# Tuning a minibinder against a nematode protein kinase C

The starting design is a 90-residue minibinder that lays two helices and their connecting loop against protein kinase C from Rhabditida. All structures and outcomes here are computed, with no measured affinities behind them.

Target sequence, possibly a single domain: MTVFNGTAKIRVVEARDLRPTEWSKRFNTNDNETAAQQLDAYVNVDCDEYHVGQTVTRPKTSTPVYNEDYQTDVHNGKVLGFTVFHDCALPPDDFVANCRIVFEDLKMKTVNDIWVDLEPHGQLHLMIEIQGSFSEVLITSSQIYSTQSCNTRVH

Starting binder: MSEEDRIKKEILNNLSIQFYYALEYMNDDDKKALKAVFTEHVNFLGALFGVDPSEFLNLPRSSDITGRELKEELRRRFREFRRVLERELQ

A model of the two together, with the target as the first chain:
């Protein structure tokens, strides 16, 4: 298992094509579909199982602009998680969409400027910079010791 | 059943569907987010029904459970919690 150790700088730039879910359509009365189409969206940011931060809520838009920056130290990091919620007047907030970014897929010491597909709908614009190192950790029943895996791509 | 009880039942049904929908699409490896969604639904419903949800909120440590297993456990706990809440409507 490849893990990352170092720092991550994350900018949540904006989202687009956010949509209410079909369940809000089916269980709201008469005009509740119209109300559910106006999202008050924020983005929750996690690194593996640790909370990094959350954006402000941008009201009444499916194309929110945030431009919010986060920095975190990463210890044996595998994945960044981004979850879009609708900020309800009363909790709980409604899940809208999510995506994941695997650290191994990021280029080091440069800004990874990407649009990521959200599931089930929408896209999220992120700018991510990482500085540090990758290492291999054995994930078997005997994973008491780290191992180094040297695989070279052959053309 | 009182009008208040009918409203509580409708809210319970709506939030149950919202909860299961979230678990369907959320990433298995974001256990923090999965636990947060579960905890928020259970706390709100507990407060609405006047039921202490503490026994349902003692979740396994993330290191002791896979994301897939966590989703299954959260569904099971939520189903049990719903049964407790429904008894309060009678």
């Amino acid at each position: 298992m490849t893990v990352f150790n170092g720092t991550a700088k994350i900018r949540v730039v904006e989202a687009r094509d956010l949509r209410p879910t079909e369940w809000s359509k089916r269980f709201n009365t008469n005009d509740n579909e119209t109300a559910a189409q106006q999202l008050d969206a924020y983005v929750n940011v996690d690194c593996d199982e640790y909370h990094v931060g959350q954006t402000v809520t941008r009201p009444k838009t499916s194309t929110p602009v945030y431009n919010e920056d986060y920095q975190t130290d990463v210890h044996n990091g595998k994945v960044l998680g981004f979850t879009v919620f609708h900020d309800c007047a009363l909790p709980p907030d409604d899940f809208v969409a999510n995506c994941r970014i695997v650290f191994e897929d990021l280029k080091m010491k440069t800004v990874n400027d990407i649009w990521v597909d959200l599931e089930p709908h929408g896209q999220l614009h992120l700018m991510i910079e990482i500085q540090g190192s990758f290492s291999e950790v054995l994930i078997t029943s005997s994973q008491i010791y780290s191992t180094q895996s040297c695989n070279t791509r052959v053309h | 059943m009182s009008e208040e009880d009918r409203i509580k039942k409708e809210i319970l049904n709506n939030l149950s569907i919202q909860f299961y929908y979230a678990l369907e699409y959320m990433n298995d490896d974001d256990k923090k987010a999965l636990k947060a969604v579960f905890t928020e639904h259970v706390n709100f419903l507990g407060a609405l029904f006047g039921v202490d949800p503490s026994e349902f909120l003692n979740l396994p440590r993330s290191s002791d459970i896979t994301g897939r297993e966590l989703k299954e456990e959260l569904r099971r706990r939520f189903r049990e919690f719903r049964r407790v809440l429904e008894r309060e409507l009678q």

The binder's first helix runs across the target's W23, F27, P92 and F95. In the connecting loop, binder M26 also meets target F95, binder N27 hydrogen-bonds to target N98 and C99, and binder D29 forms a salt bridge with target R100. The second helix stretches from the target's acidic D46 and E49, past F85, to P91 and P92. Every mutation below is in the binder, and each variant is built on and compared with the best design so far.

Variant 1. L15->E + M26->G replaces a first-helix leucine resting on target P92 and the loop methionine against target F95. Predicted binding is greatly reduced, and no reliable bound arrangement emerges. Losing nonpolar contact is a plausible cause, though either mutation could be responsible.

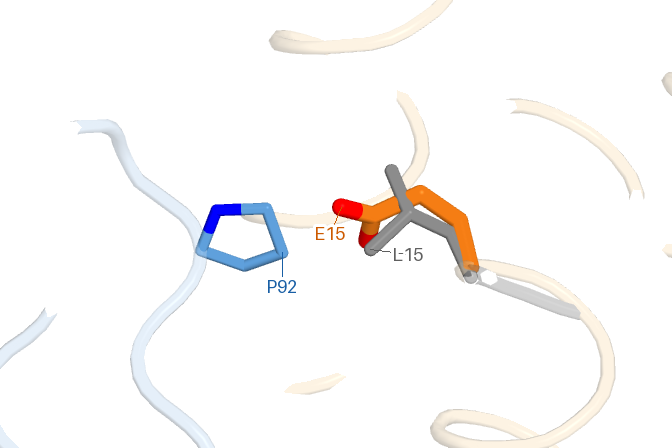
L15->E overlaid on the earlier pose near target P92, with the old side chain gray, the new one orange and target residues blue. The close-ups each come from a single predicted structure, whose polar contacts are dashed; the discussion ignores those that don't recur across predictions.

Variant 2. Y25->E + F44->I changes an aromatic residue in each helix: the tyrosine lies against target F95 and P120, the phenylalanine against target P91 and P92. The variant comes out far behind in the prediction and cannot be placed with confidence. These target rings may need broad, flat partners.

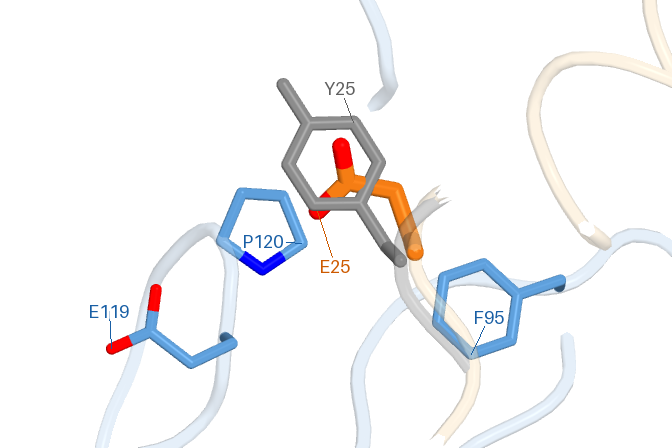
Y25->E overlaid on the earlier pose, with target F95, E119 and P120.

Variant 3. A36->R lengthens a second-helix residue that has no consistent contact with the target. It is predicted to bind much more tightly and is carried forward. The arginine hydrogen-bonds to target Y42 and N44 and lies against F85. It probably spans a gap that alanine leaves open, bringing hydrogen-bond donors to the target's strands.

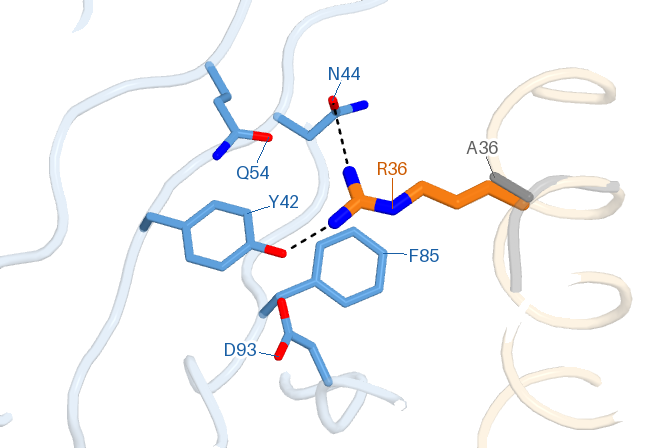
A36->R among target Y42, N44, F85 and D93.

Variant 4. R36->Q puts a shorter, neutral side chain in place of the arginine touching target Y42, N44 and F85. It underperforms badly in silico, leaving the binder's placement uncertain. Polarity alone seems insufficient without arginine's reach or charge.

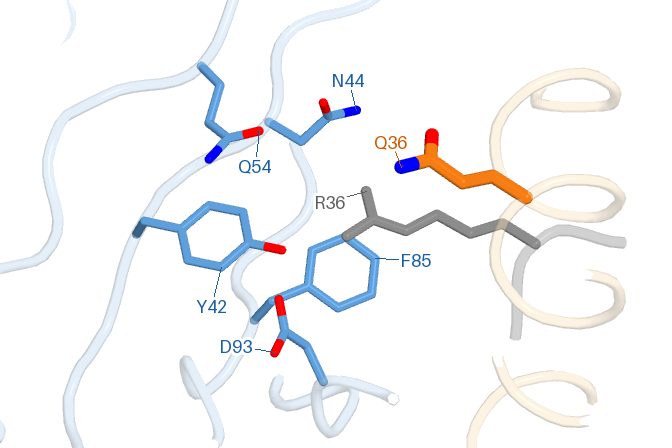
R36->Q with target Y42, N44 and F85.

Variant 5. N14->E + I17->E adds two acids to the first helix. The asparagine touches target W23, while the isoleucine has no lasting contact in the best design so far. Predicted binding is improved, and both mutations stay. Binder E14 forms a salt bridge with target R26, whereas binder E17 finds no regular partner. The charge pair is the likelier explanation, but neither mutation is tested alone.

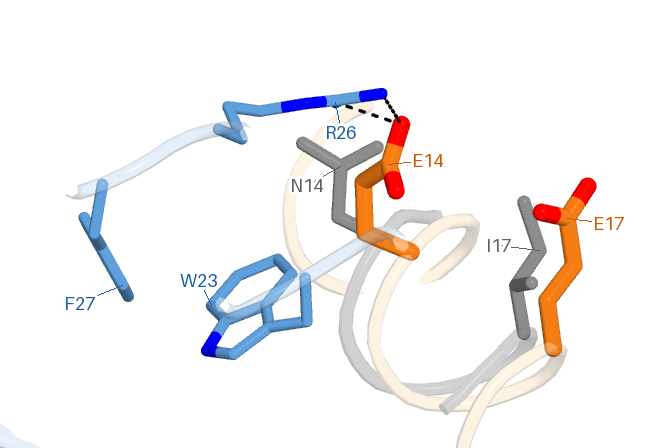
N14->E + I17->E near target W23, R26 and F27.

Variant 6. L15->Y + A33->Q enlarges the leucine on target P92 and a second-helix alanine that grazes target D46 and T83. The pair is predicted to bind more weakly. The tyrosine still meets target P92 and the glutamine hydrogen-bonds to target D46, but other contacts shift, and binder N27 loses its bond to the target's C99 backbone. The added bulk may unsettle the loop.

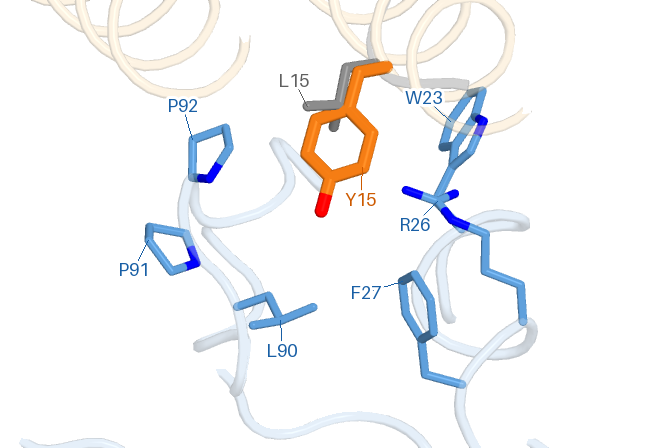
L15->Y with target W23, F27, P91 and P92.

Variant 7. E14->Q + R36->D neutralizes the partner of target R26 and reverses the charge facing target Y42, N44 and F85. Predicted binding is sharply reduced. The glutamine settles on target W23 with no salt bridge, and the aspartate makes no stable contact. Both losses could contribute.

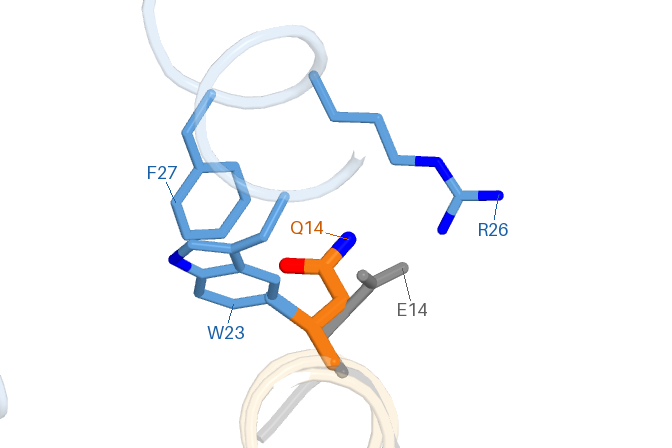
E14->Q beside target W23, R26 and F27.

Variant 8. R36->H + E40->V alters the same arginine and, a helical turn along, a glutamate resting on target P92. This comes out well behind in the prediction. Valine keeps the proline contact, but histidine fails to engage the target, probably because it lacks arginine's length and dependable charge.

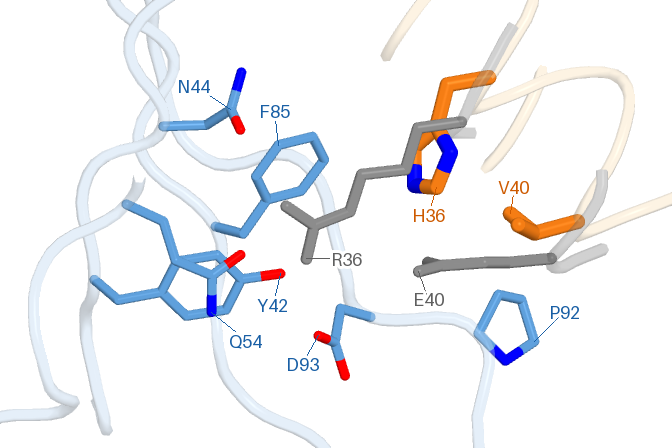
R36->H + E40->V with target Y42, N44, F85 and P92.

Variant 9. R36->N + S62->E swaps the arginine on the target's strands for a small amide and makes a loop serine beside target E49 acidic. The result is predicted to bind far more weakly. Asparagine holds none of the arginine's contacts. The glutamate stays against target E49, where like charges may add a penalty.

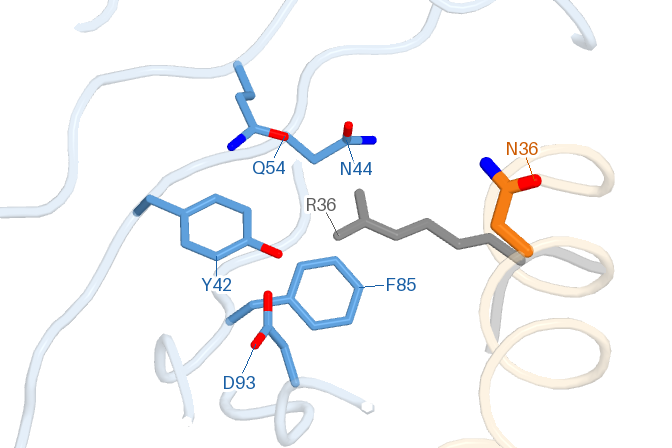
R36->N facing target Y42, N44 and F85.

Variant 10. M26->K puts a charge on the loop residue that sits against target F95. It underperforms heavily in silico, with no convincing bound structure. Lysine is similar to methionine in length, so the likely problem is a charged tip in nonpolar surroundings.

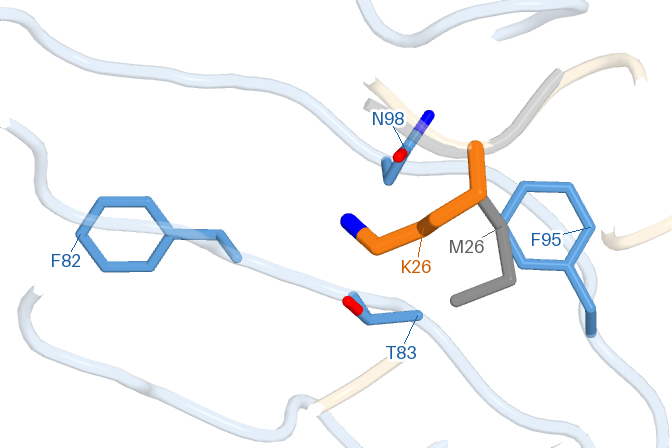
M26->K overlaid on the earlier pose, with target F82, T83, F95 and N98.

Variant 11. Y21->I + R36->V brings branched side chains to a first-helix position touching target F95 and to the arginine site over target Y42, N44 and F85. Predicted binding falls steeply. Isoleucine only brushes target T21, valine has no steady partner, and binder N27 loses a hydrogen bond to target N98. Both replacements may be too short.

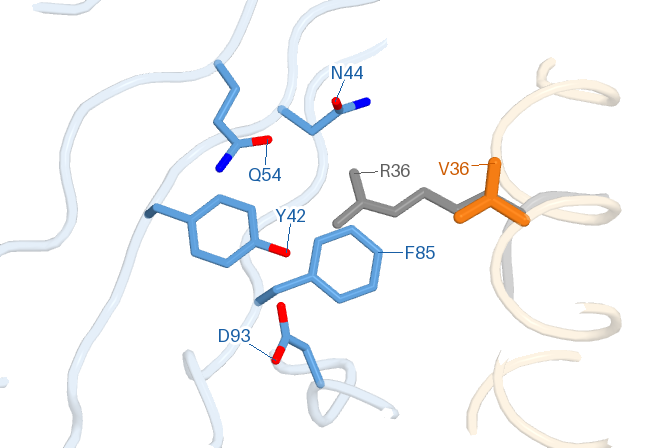
R36->V with target Y42, N44 and F85.

Variant 12. Q18->M + T66->I changes a first-helix glutamine that touches target W23 and hydrogen-bonds to D94, along with a loop threonine lacking regular target contact. Predicted binding is essentially unchanged, and neither mutation is kept. Methionine lies against both target residues without the hydrogen bond, suggesting that the bond is dispensable or that packing makes up for it.

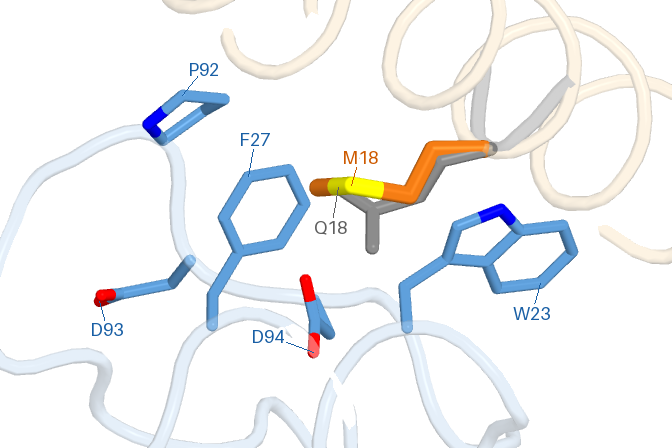
Q18->M near target W23, F27 and D94.

Variant 13. A22->Y + S62->N enlarges a first-helix alanine against target F95 and the serine beside target E49. The variant lands far behind in the prediction, and its position on the target is unresolved. Tyrosine may not fit where alanine sits, although the loop mutation cannot be ruled out.

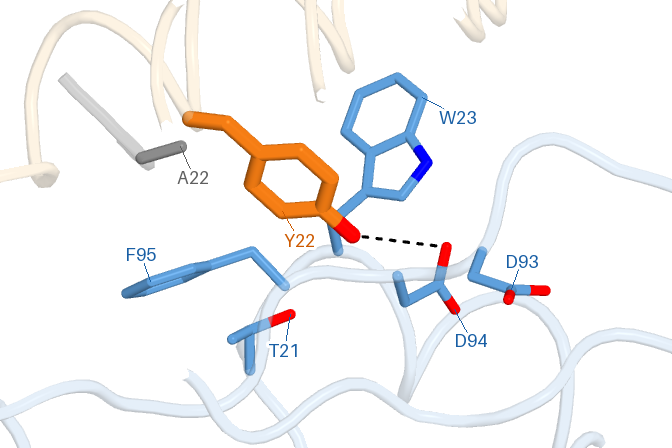
A22->Y with target T21, W23, D94 and F95.

Variant 14. N27->P + K32->G removes the loop asparagine bonded to target N98 and C99 and a second-helix lysine lying on target D46 and E49. It is predicted to bind much more weakly. Proline touches target N98 and R100 without hydrogen bonds, and glycine scarcely reaches target E49. Binder R36 also trades its bond to target Y42 for a salt bridge with target D46. Proline's inability to donate hydrogen bonds and the lost positive charge probably both matter.

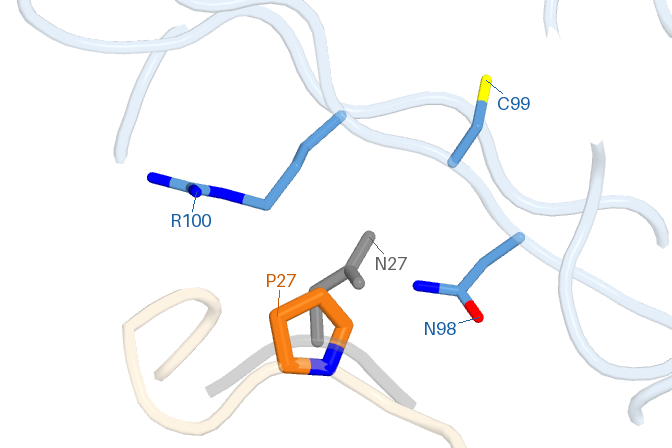
N27->P beside target N98, C99 and R100.

Variant 15. K32->R + A33->I changes that same lysine on target D46 and E49, plus the alanine skimming target D46 and T83. It outperforms the best design so far in silico, and both mutations are carried forward. The new arginine forms a salt bridge with target D46 and hydrogen-bonds to target N44 and H51, while binder R36 gives up its own bond to target N44. Isoleucine makes only glancing contacts. The arginine's polar network is the more plausible source of the gain, though the two effects are not separated.

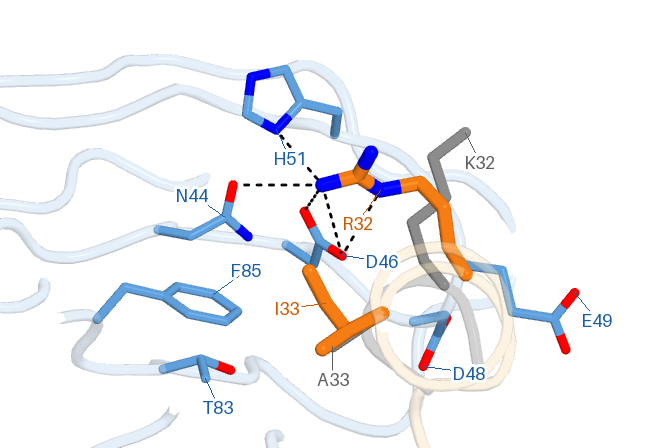
K32->R + A33->I with target N44, D46, E49, H51 and F85.

Variant 16. A22->G + D30->P trims the alanine on target F95 and replaces a loop aspartate close to the like-charged target D46. Predicted binding is about the same, so the pair is not adopted. Proline rests on target D46 and E49, but glycine hardly meets target F95, binder Y21 leaves that ring, and binder N27 loses its bond to target C99. Relief of charge repulsion may offset these losses.

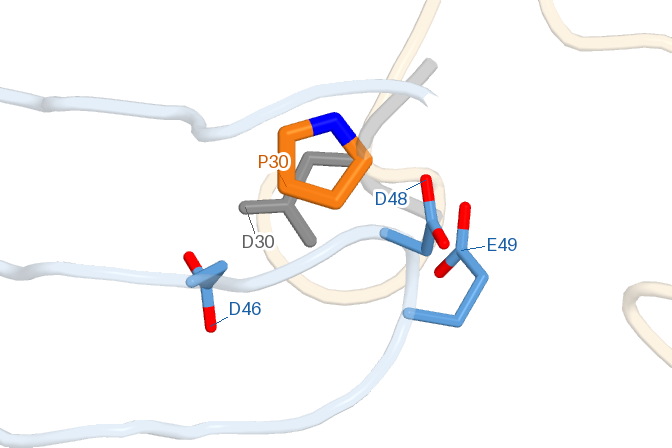
D30->P near target D46, D48 and E49.

The best design overall is variant 15, which carries N14->E + I17->E + K32->R + A33->I + A36->R. It is predicted to bind much more tightly than the start, with a confidently modelled interface.

Final binder: MSEEDRIKKEILNELSEQFYYALEYMNDDDKRILKRVFTEHVNFLGALFGVDPSEFLNLPRSSDITGRELKEELRRRFREFRRVLERELQ

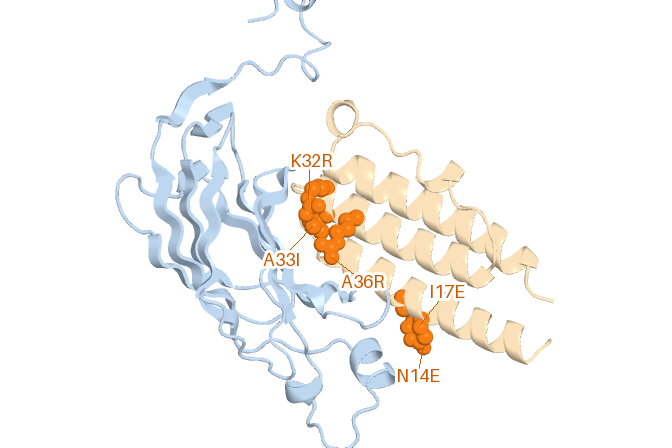
The final complex, with the target pale blue, the binder pale orange and side chains that differ from the start as orange spheres.

For this target, the predictions most clearly favor arginine at binder position 36, which in the final model reaches target Y42, F85 and D93. Every variant replacing it falls far behind. They also favor designs with arginine at binder position 32, facing target D46, and glutamate at 14, facing target R26, although each arrives with a second mutation.

Between these charged sites, the predictions favor keeping nonpolar or aromatic side chains on the target's rings: binder Y21, Y25 and M26 around target F95, and binder L15 and F44 on target P92. Binder position 22 appears to suit a small residue, and position 27 an asparagine that can hydrogen-bond to the target's N98 and C99. The clearest things to avoid are a shorter side chain at binder position 36 and a charge like lysine's at 26. Paired mutations also argue against acids at 15 and 25, bulk at 22, proline at 27 and glycine at 32.